# An antibody Fv against horse uteroglobin

The starting design is an antibody Fv whose VH and VL loops sit side by side on a largely helical face of uteroglobin from Equus caballus.

Target sequence: EICQSFADIIQGLFLGTPASFEAAVEPFKPDADMKAATTQLKTLVDFLPKNTKDSILKLMDKIAKSPLCA

Starting design: VH: QVQLQQSGPRLVRPSQTLSLTCAISGDSVTSSSVVWNWIRQSPSRGLEWLGYTYYTGQWKNDYAVSVKSRITVNPDTSRNQFTLQLNSVTPEDTALYYCARELSKPSENYWGQGTLVTVSS VL: QSALTQPASVSGSPGQSITISCTGTSSDIGTGGYVSWYQQHPDKAPKVLLYYVDKRPSGVSSRFSGSKSGNTASLTISGLQAEDQADYHCSSVSKKEAGVFGGGTKLTVL

Here is the predicted structure of the unmutated complex.
Amino acid sequence: EICQSFADIIQGLFLGTPASFEAAVEPFKPDADMKAATTQLKTLVDFLPKNTKDSILKLMDKIAKSPLCA
Amino acid sequence: QVQLQQSGPRLVRPSQTLSLTCAISGDSVTSSSVVWNWIRQSPSRGLEWLGYTYYTGQWKNDYAVSVKSRITVNPDTSRNQFTLQLNSVTPEDTALYYCARELSKPSENYWGQGTLVTVSS
Amino acid sequence: QSALTQPASVSGSPGQSITISCTGTSSDIGTGGYVSWYQQHPDKAPKVLLYYVDKRPSGVSSRFSGSKSGNTASLTISGLQAEDQADYHCSSVSKKEAGVFGGGTKLTVL
């Protein structure tokens, strides 16, 4: 079962500001390399067109609600 | 629940420093999932984002270009609050000032009730 | 000045649909799509009405919908009601700054 905190991180990655996303990840104690990598990822995601991000988010929601994740 | 209580002077003279405080209850200013913002509203300029602070193992800040040379936003962990300092104010800084709690899920953002500050002689 | 352009006012009769526009540049609206709408009643703080162009927070009526085309985002209110009379603000959370706002639109329900 995917925990709600992970689902919230995915939402923040696609929908949040860079600052709010960085803050949301901190409870998981990322090391410097993890912080750098996720910042790069956030930058790339923020360049994606909205329809692309919407499609990815729809899939993530389907995955999270799937019996396969039970 | 989380509440934001604003305080500070209602009248400030030109060239002085405007200082406002946003006290937090129901959350911690060191909460690592929250970005703490200041926004202001005036009839002539509408809503303007001013700046924020947030904690990610260290404190980080950013400020709007229009005020960057005059603004500081600071956390105060001992009093569980964060502050706005705006130096060298002019009458154009007269506005209703809001503090706001920003989460990575924007539907959960929350604003204080605002503090009207007048800058005049 | 406001980075995003909104009409200063719009009006409509109960039951009608109205649309409020919010126009910016490719760097604030045209790319990224981080448009939010806030509803503000007199003497109250703004509250989130829509985020990410068209997503509604829990508790927001489906009468409120959003869209974006090119550098213009739109808020549509269907089935207009007297309680919808308020100021409406758009904002972007684009890569240029953490927040930019429109000048606001006063909606009058006739």
């Amino acid at each position: 079962e995917i925990c709600q905190s992970f689902a919230d991180i995915i939402q923040g990655l696609f929908l949040g500001t860079p600052a709010s996303f960085e803050a949301a990840v901190e409870p998981f104690k990322p090391d410097a390399d993890m912080k750098a990598a996720t910042t790069q990822l956030k930058t790339l995601v923020d360049f994606l067109p909205k329809n692309t991000k919407d499609s990815i988010l729809k899939l993530m929601d389907k995955i999270a609600k799937s019996p396969l994740c039970a | 629940q989380v509440q934001l209580q604003q305080s500070g002077p209602r009248l400030v003279r030109p060239s002085q420093t405007l200082s406002l405080t946003c006290a937090i209850s129901g959350d911690s200013v060191t909460s690592s999932s929250v970005v703490w913002n200041w926004i202001r509203q005036s009839p002539s300029r509408g809503l303007e984002w001013l700046g924020y602070t947030y904690y990610t193992g260290q404190w980080k800040n950013d400020y709007a270009v229009s005020v960057k040379s005059r603004i500081t936003v600071n956390p105060d962990t001992s009093r569980n609050q964060f502050t706005l300092q705006l130096n060298s104010v002019t009458p154009e800084d007269t506005a209703l000032y809001y503090c706001a709690r920003e989460l990575s899920k924007p539907s959960e953002n929350y604003w204080g009730q605002g503090t009207l500050v007048t800058v005049s002689s | 000045q406001s980075a995003l352009t909104q009409p200063a006012s719009v009006s409509g009769s109960p039951g009608q649909s109205i649309t409020i526009s919010c126009t910016g540049t490719s760097s604030d609206i045209g790319t990224g799509g981080y448009v939010s709408w806030y509803q503000q009643h007199p003497d109250k703080a703004p509250k989130v009405l829509l985020y990410y162009v068209d997503k509604r927070p829990s508790g927001v009526s489906s009468r409120f919908s959003g869209s974006k085309s090119g550098n213009t985002a739109s808020l549509t209110i269907s089935g207009l009601q007297a309680e919808d009379q308020a100021d409406y603000h758009c904002s972007s959370v684009s890569k240029k700054e953490a927040g930019v706002f429109g000048g606001g639109t006063k909606l009058t329900v006739l």

Numbering is sequential along each chain and follows no antibody scheme. VH covers the target from Thr17 to Pro27, with VH Glu102 hydrogen bonding to target Thr17 and VH Tyr54, Thr56 and Lys60 gathered around target Glu22. VL Tyr34 hydrogen bonds to target Lys42 and Asp46, while CDR-L2 lies against target Leu15, Lys50 and Lys53.

All structures and outcomes here are predicted by a model, and no binding has been measured. Each design is made from, and compared with, the best one so far, called the reference.

## 1. VH Val29Ile and VL Tyr34Gln

VH Val29 in CDR-H1 has no stable target contact, whereas VL Tyr34 in CDR-L1 bonds to target Lys42 and Asp46. The pair is predicted to be tolerated, without displacing the reference. VH Ile29 stays off the target. VL Gln34 keeps a hydrogen bond to target Asp46 and trades Lys42 for the Gly16 backbone, possibly an even exchange.

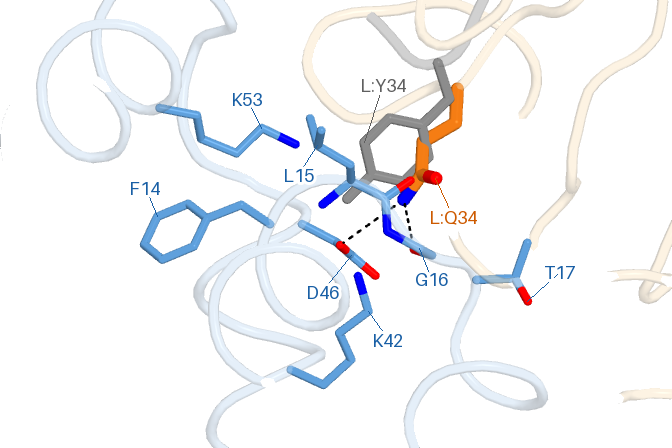
VL Tyr34Gln near target Gly16, Lys42 and Asp46, with the old side chain gray, the new one orange and target residues blue. Throughout, dashed lines are the polar contacts of just the one model drawn; a bond that most other predictions lack is treated as absent in the text.

## 2. VH Leu103Thr and VL Tyr34Phe

VH Leu103 in CDR-H3 grazes target Ser20, and VL Tyr34 hydrogen bonds to target Lys42 and Asp46. In silico the design performs like the reference, and neither mutation is kept. VH Thr103 makes no lasting contact, while VL Phe34, lacking the hydroxyl, rests against target Leu15 and Asp46. Contacts gained elsewhere may offset the missing bonds.

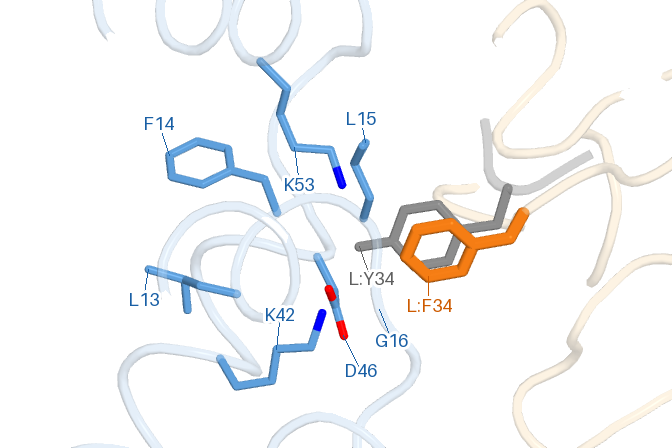
VL Tyr34Phe with target Leu15, Lys42 and Asp46.

## 3. VL Lys95Leu

VL Lys95 in CDR-L3 has no consistent partner on the target. Leucine is expected to neither help nor hurt, so lysine stays. The new side chain reaches target Phe47, but this hydrophobic contact apparently adds little.

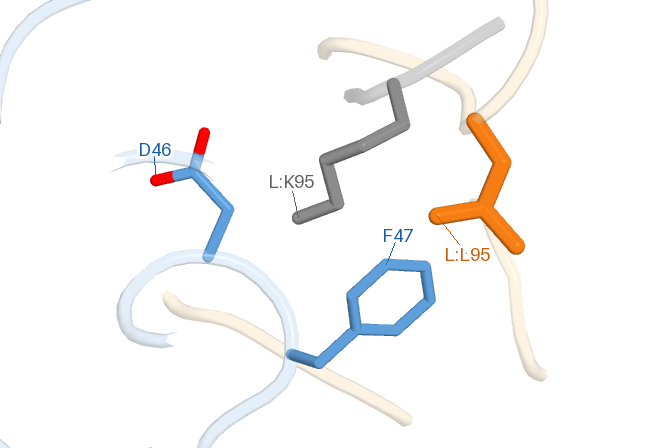
VL Lys95Leu beside target Asp46 and Phe47.

## 4. VL Gly33Asp and VL Lys55Arg

VL Gly33 in CDR-L1 makes no stable contact, and VL Lys55 in CDR-L2 leans on target Leu15. This design outperforms the reference in silico by a wide margin and replaces it.

VL Asp33 lies against target Lys50 and forms a salt bridge with Lys53, while VL Arg55 retains the contact with target Leu15. A carboxylate beside two lysines is a plausible source of the gain, although this design alone cannot separate the mutations.

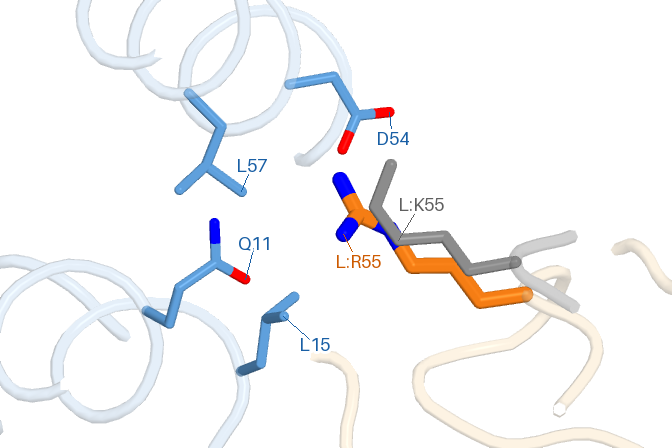
VL Lys55Arg with target Gln11, Leu15, Asp54 and Leu57.

## 5. VH Lys60Asp and VL Asp33Met

Both original residues form salt bridges, VH Lys60 in CDR-H2 with target Glu22 and VL Asp33 with target Lys53. By the model, the result is far less likely to bind, and it is discarded.

The model cannot place this Fv reliably, so its contacts are unknown. Methionine cannot pair with a lysine's charge, and aspartate may repel target Glu22, so either mutation could contribute.

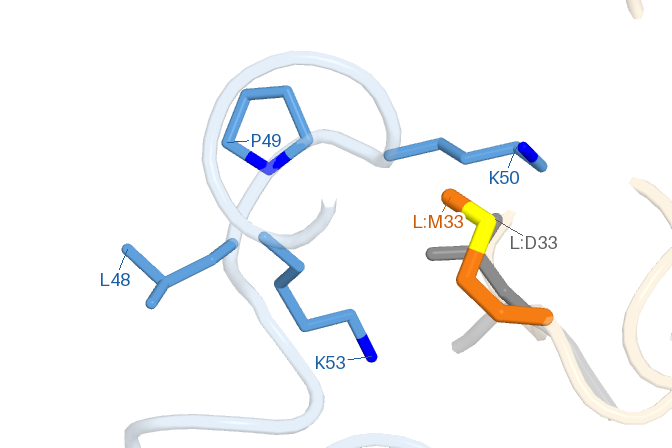
VL Asp33Met with target Leu48, Pro49, Lys50 and Lys53.

## 6. VH Glu102Thr

VH Glu102 in CDR-H3 hydrogen bonds to target Thr17 and touches Ser20. The mutation is expected to hurt, and glutamate is retained. Threonine holds neither contact, probably because it is too short to span the gap, and VH Val35 also loses touch with target Ala19.

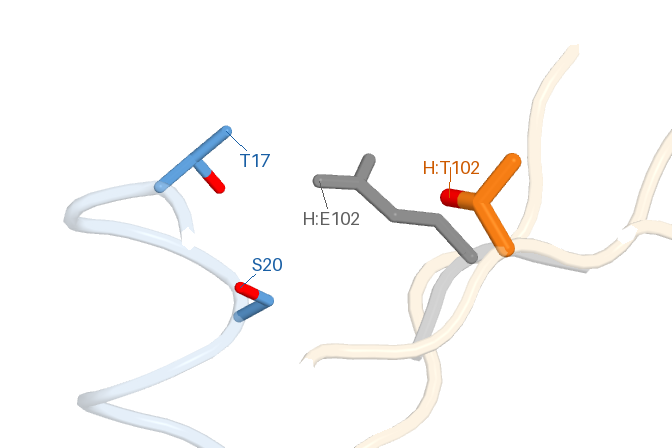
VH Glu102Thr near target Thr17 and Ser20.

## 7. VL Gly99Leu

VL Gly99 in CDR-L3 has no persistent contact with the target. Leucine is predicted to be strongly advantageous, and this design becomes the reference.

VL Leu99 does not engage the target either, so its direct contacts do not explain the gain. A backbone hydrogen bond appears between VL Gly32 and target Asp46, suggesting that leucine may help position the neighboring loops.

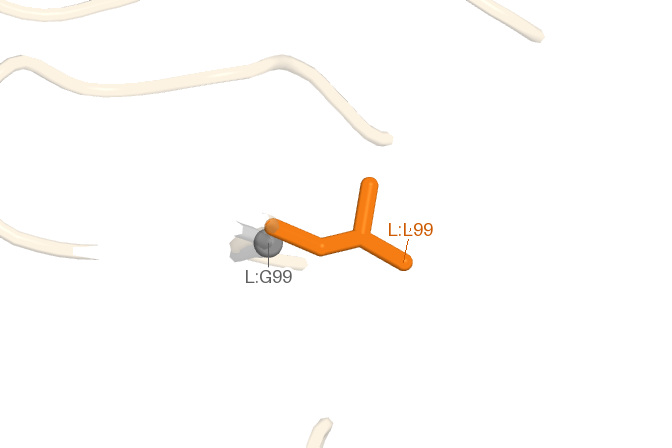
VL Gly99Leu, with no target residue close enough to be drawn.

## 8. VH Leu103Thr and VL Asp33Gly

VH Leu103 only brushes target Ser20, while VL Asp33 engages target Lys50 and Lys53. The combination severely underperforms in silico and is dropped.

VH Thr103 has no firm contact, VL Gly33 scarcely reaches target Lys53, and VH loses packing around target Ala19. Since VH Leu103Thr is part of a tolerated pair in design 2, the missing salt bridge is the likelier cause.

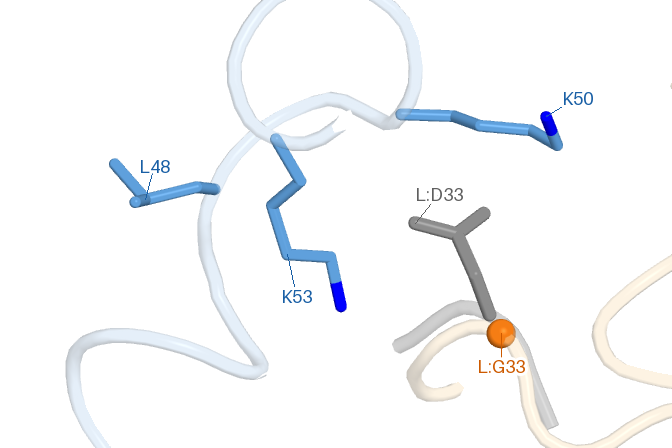
VL Asp33Gly with target Leu48, Lys50 and Lys53.

## 9. VH Thr56Lys

VH Thr56 in CDR-H2 touches target Glu22 and hydrogen bonds through its backbone to target Lys35. The model finds binding about equally likely, so the reference stands. VH Lys56 forms a salt bridge with target Glu22 as VH Lys60 loses its own, which suggests that one lysine simply substitutes for the other.

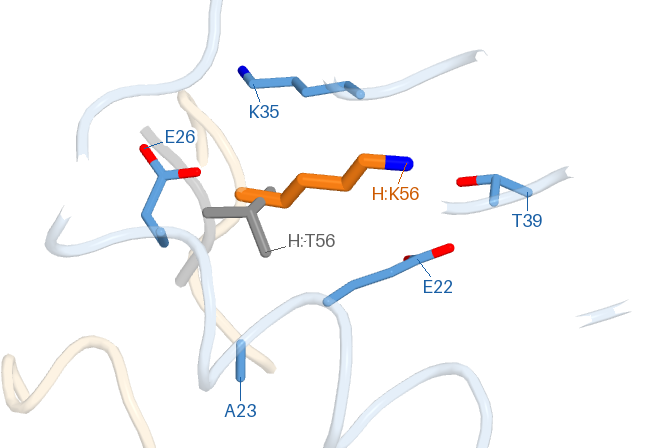
VH Thr56Lys among target Glu22, Glu26 and Lys35.

## 10. VL Thr31Ile

VL Thr31 in CDR-L1 makes marginal contact with target Asp46. Isoleucine is expected to help slightly and enters the reference. It settles against target Phe47, where a nonpolar side chain plausibly suits the aromatic ring, although VL Tyr34 loses a contact with target Pro18.

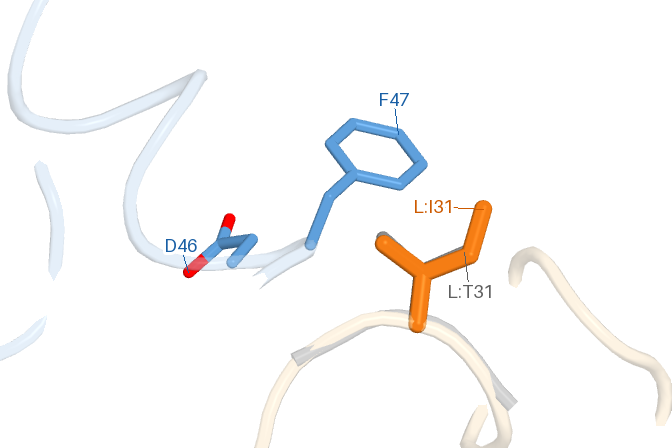
VL Thr31Ile beside target Asp46 and Phe47.

## 11. VH Ser32Thr and VH Ser33Leu

In CDR-H1, VH Ser32 rests on target Glu26 and Pro27, and VH Ser33 skims target Ala23, Ala24 and Pro27. The predicted effect is neutral, and neither mutation is carried forward.

VH Thr32 keeps the serine's contacts and adds a backbone hydrogen bond with target Ala24, which VH Leu33 also touches. Losses elsewhere, including the bond from VH Thr56 to target Lys35, may cancel these additions.

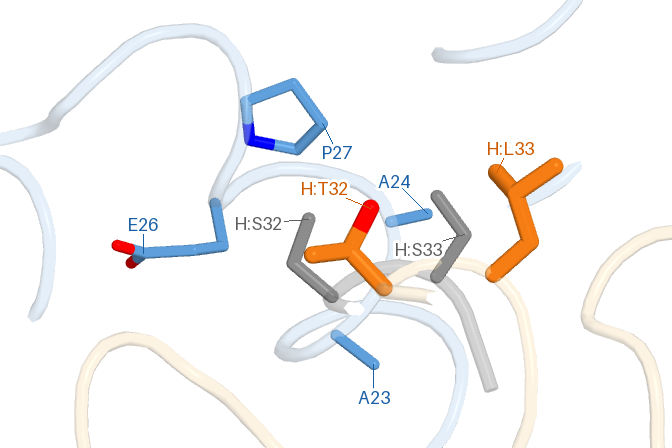
VH Ser32Thr and Ser33Leu with target Ala23, Ala24, Glu26 and Pro27.

## 12. VH Ser32Met

VH Ser32, which lies against target Glu26 and Pro27, now changes alone. The design matches the reference in silico and is not adopted. Methionine touches the same residues, so extra bulk seems to offer little here.

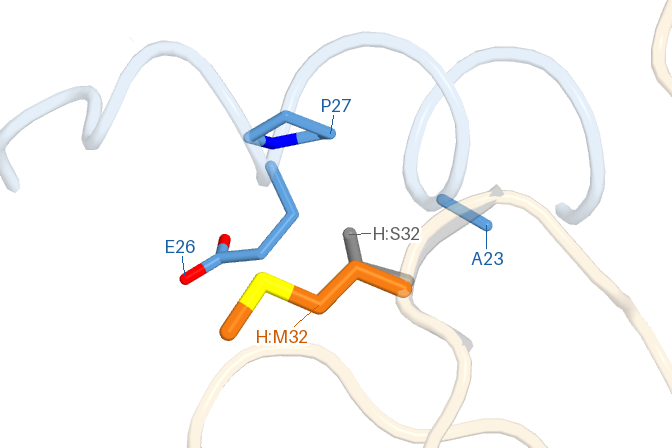
VH Ser32Met near target Ala23, Glu26 and Pro27.

## 13. VL Tyr34Phe

VL Tyr34 still hydrogen bonds to target Lys42 and Asp46. Removing its hydroxyl is predicted to be damaging, so tyrosine remains.

Phenylalanine contacts target Gly16, Thr17 and Asp46, but packing apparently does not replace the polar bonds in this setting. The same mutation is tolerated in design 2, with a second mutation and an earlier reference, so its cost seems to depend on context.

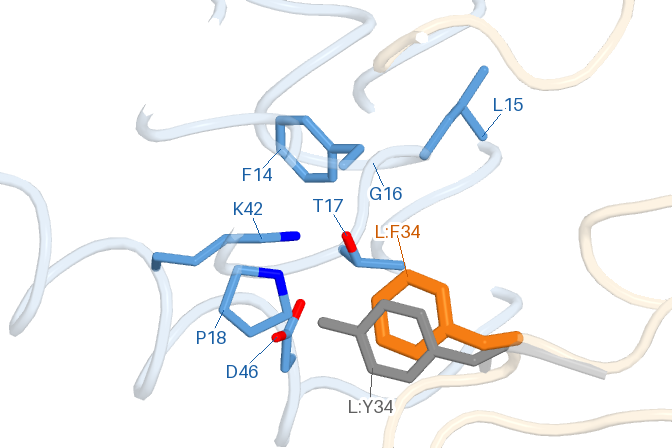
VL Tyr34Phe with target Gly16, Thr17, Lys42 and Asp46.

## 14. VL Asp33Trp

VL Asp33 sits against target Lys50 and pairs with Lys53. Tryptophan is expected to hurt greatly, and the reference is unchanged.

It still touches target Lys50 and bonds to the Leu48 backbone, but the salt bridge is gone. VL Ile31 also loses target Phe47, and VL Gly32 loses its bond with target Asp46. Both the missing charge and a disturbed CDR-L1 probably matter.

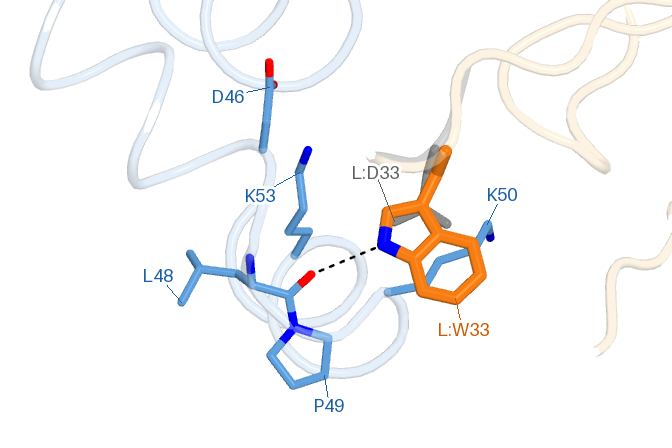
VL Asp33Trp with target Asp46, Leu48, Lys50 and Lys53.

## 15. VH Lys60Asn

VH Lys60 forms a salt bridge with target Glu22. Asparagine is predicted to be tolerated, though it is not kept. It has no regular target contact, so this salt bridge appears dispensable. That points toward VL Asp33Met as a cause of the loss in design 5, although aspartate at VH position 60 is never tested alone.

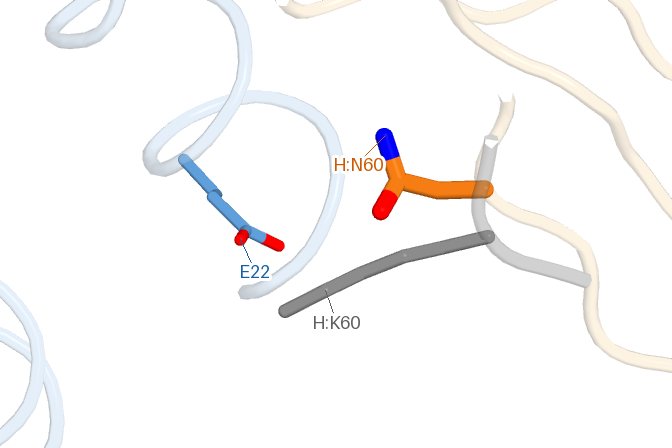
VH Lys60Asn beside target Glu22.

## 16. VL Asp33Gly and VL Val93Ile

VL Asp33 contacts target Lys50 and Lys53, and VL Val93 in CDR-L3 touches target Thr17. This pair leaves the Fv much less likely to bind, by the model, and is set aside.

VL Ile93 preserves the contact with target Thr17, whereas VL Gly33 merely grazes the two target lysines and VL Ile31 slips off target Phe47. As in design 8, losing the aspartate is the likeliest explanation.

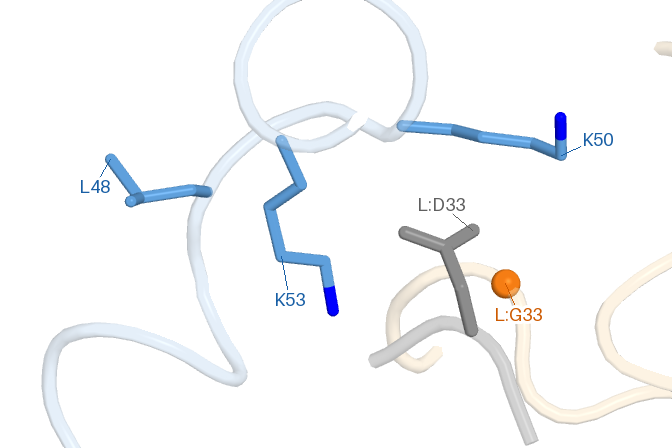
VL Asp33Gly near target Leu48, Lys50 and Lys53.

## The final design

Design 10 is the best overall. It carries VL Thr31Ile, Gly33Asp, Lys55Arg and Gly99Leu, far outperforms the start in silico, and has a confidently predicted interface.

Final sequence: VH: QVQLQQSGPRLVRPSQTLSLTCAISGDSVTSSSVVWNWIRQSPSRGLEWLGYTYYTGQWKNDYAVSVKSRITVNPDTSRNQFTLQLNSVTPEDTALYYCARELSKPSENYWGQGTLVTVSS VL: QSALTQPASVSGSPGQSITISCTGTSSDIGIGDYVSWYQQHPDKAPKVLLYYVDRRPSGVSSRFSGSKSGNTASLTISGLQAEDQADYHCSSVSKKEALVFGGGTKLTVL

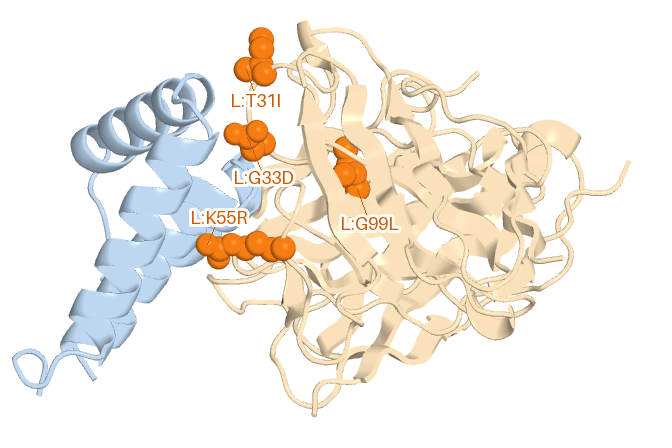
The whole final complex, with the target pale blue, the binder pale orange and side chains that differ from the start as orange spheres.

## What this target wants from a binder

The predictions most clearly favor a small acidic side chain at VL position 33, facing target Lys50 and Lys53. Every design that removes this aspartate fares far worse. They also favor a long polar side chain, VH Glu102, reaching target Thr17 and, in the final setting, the hydroxyl of VL Tyr34 at target Lys42 and Asp46.

Leucine at VL position 99 brings a large, apparently indirect predicted gain, and isoleucine at VL position 31 adds a slight one against target Phe47. VL Arg55 is retained, but its own contribution is unknown. VH positions 32, 33, 56 and 60 and VL position 95 each accept a substitution without predicted benefit, so an added contact is not necessarily an improvement.

By the model, the changes to avoid are replacing VL Asp33 with an uncharged residue, whether small or bulky, shortening VH Glu102 to threonine, and stripping the hydroxyl from VL Tyr34 in the final design.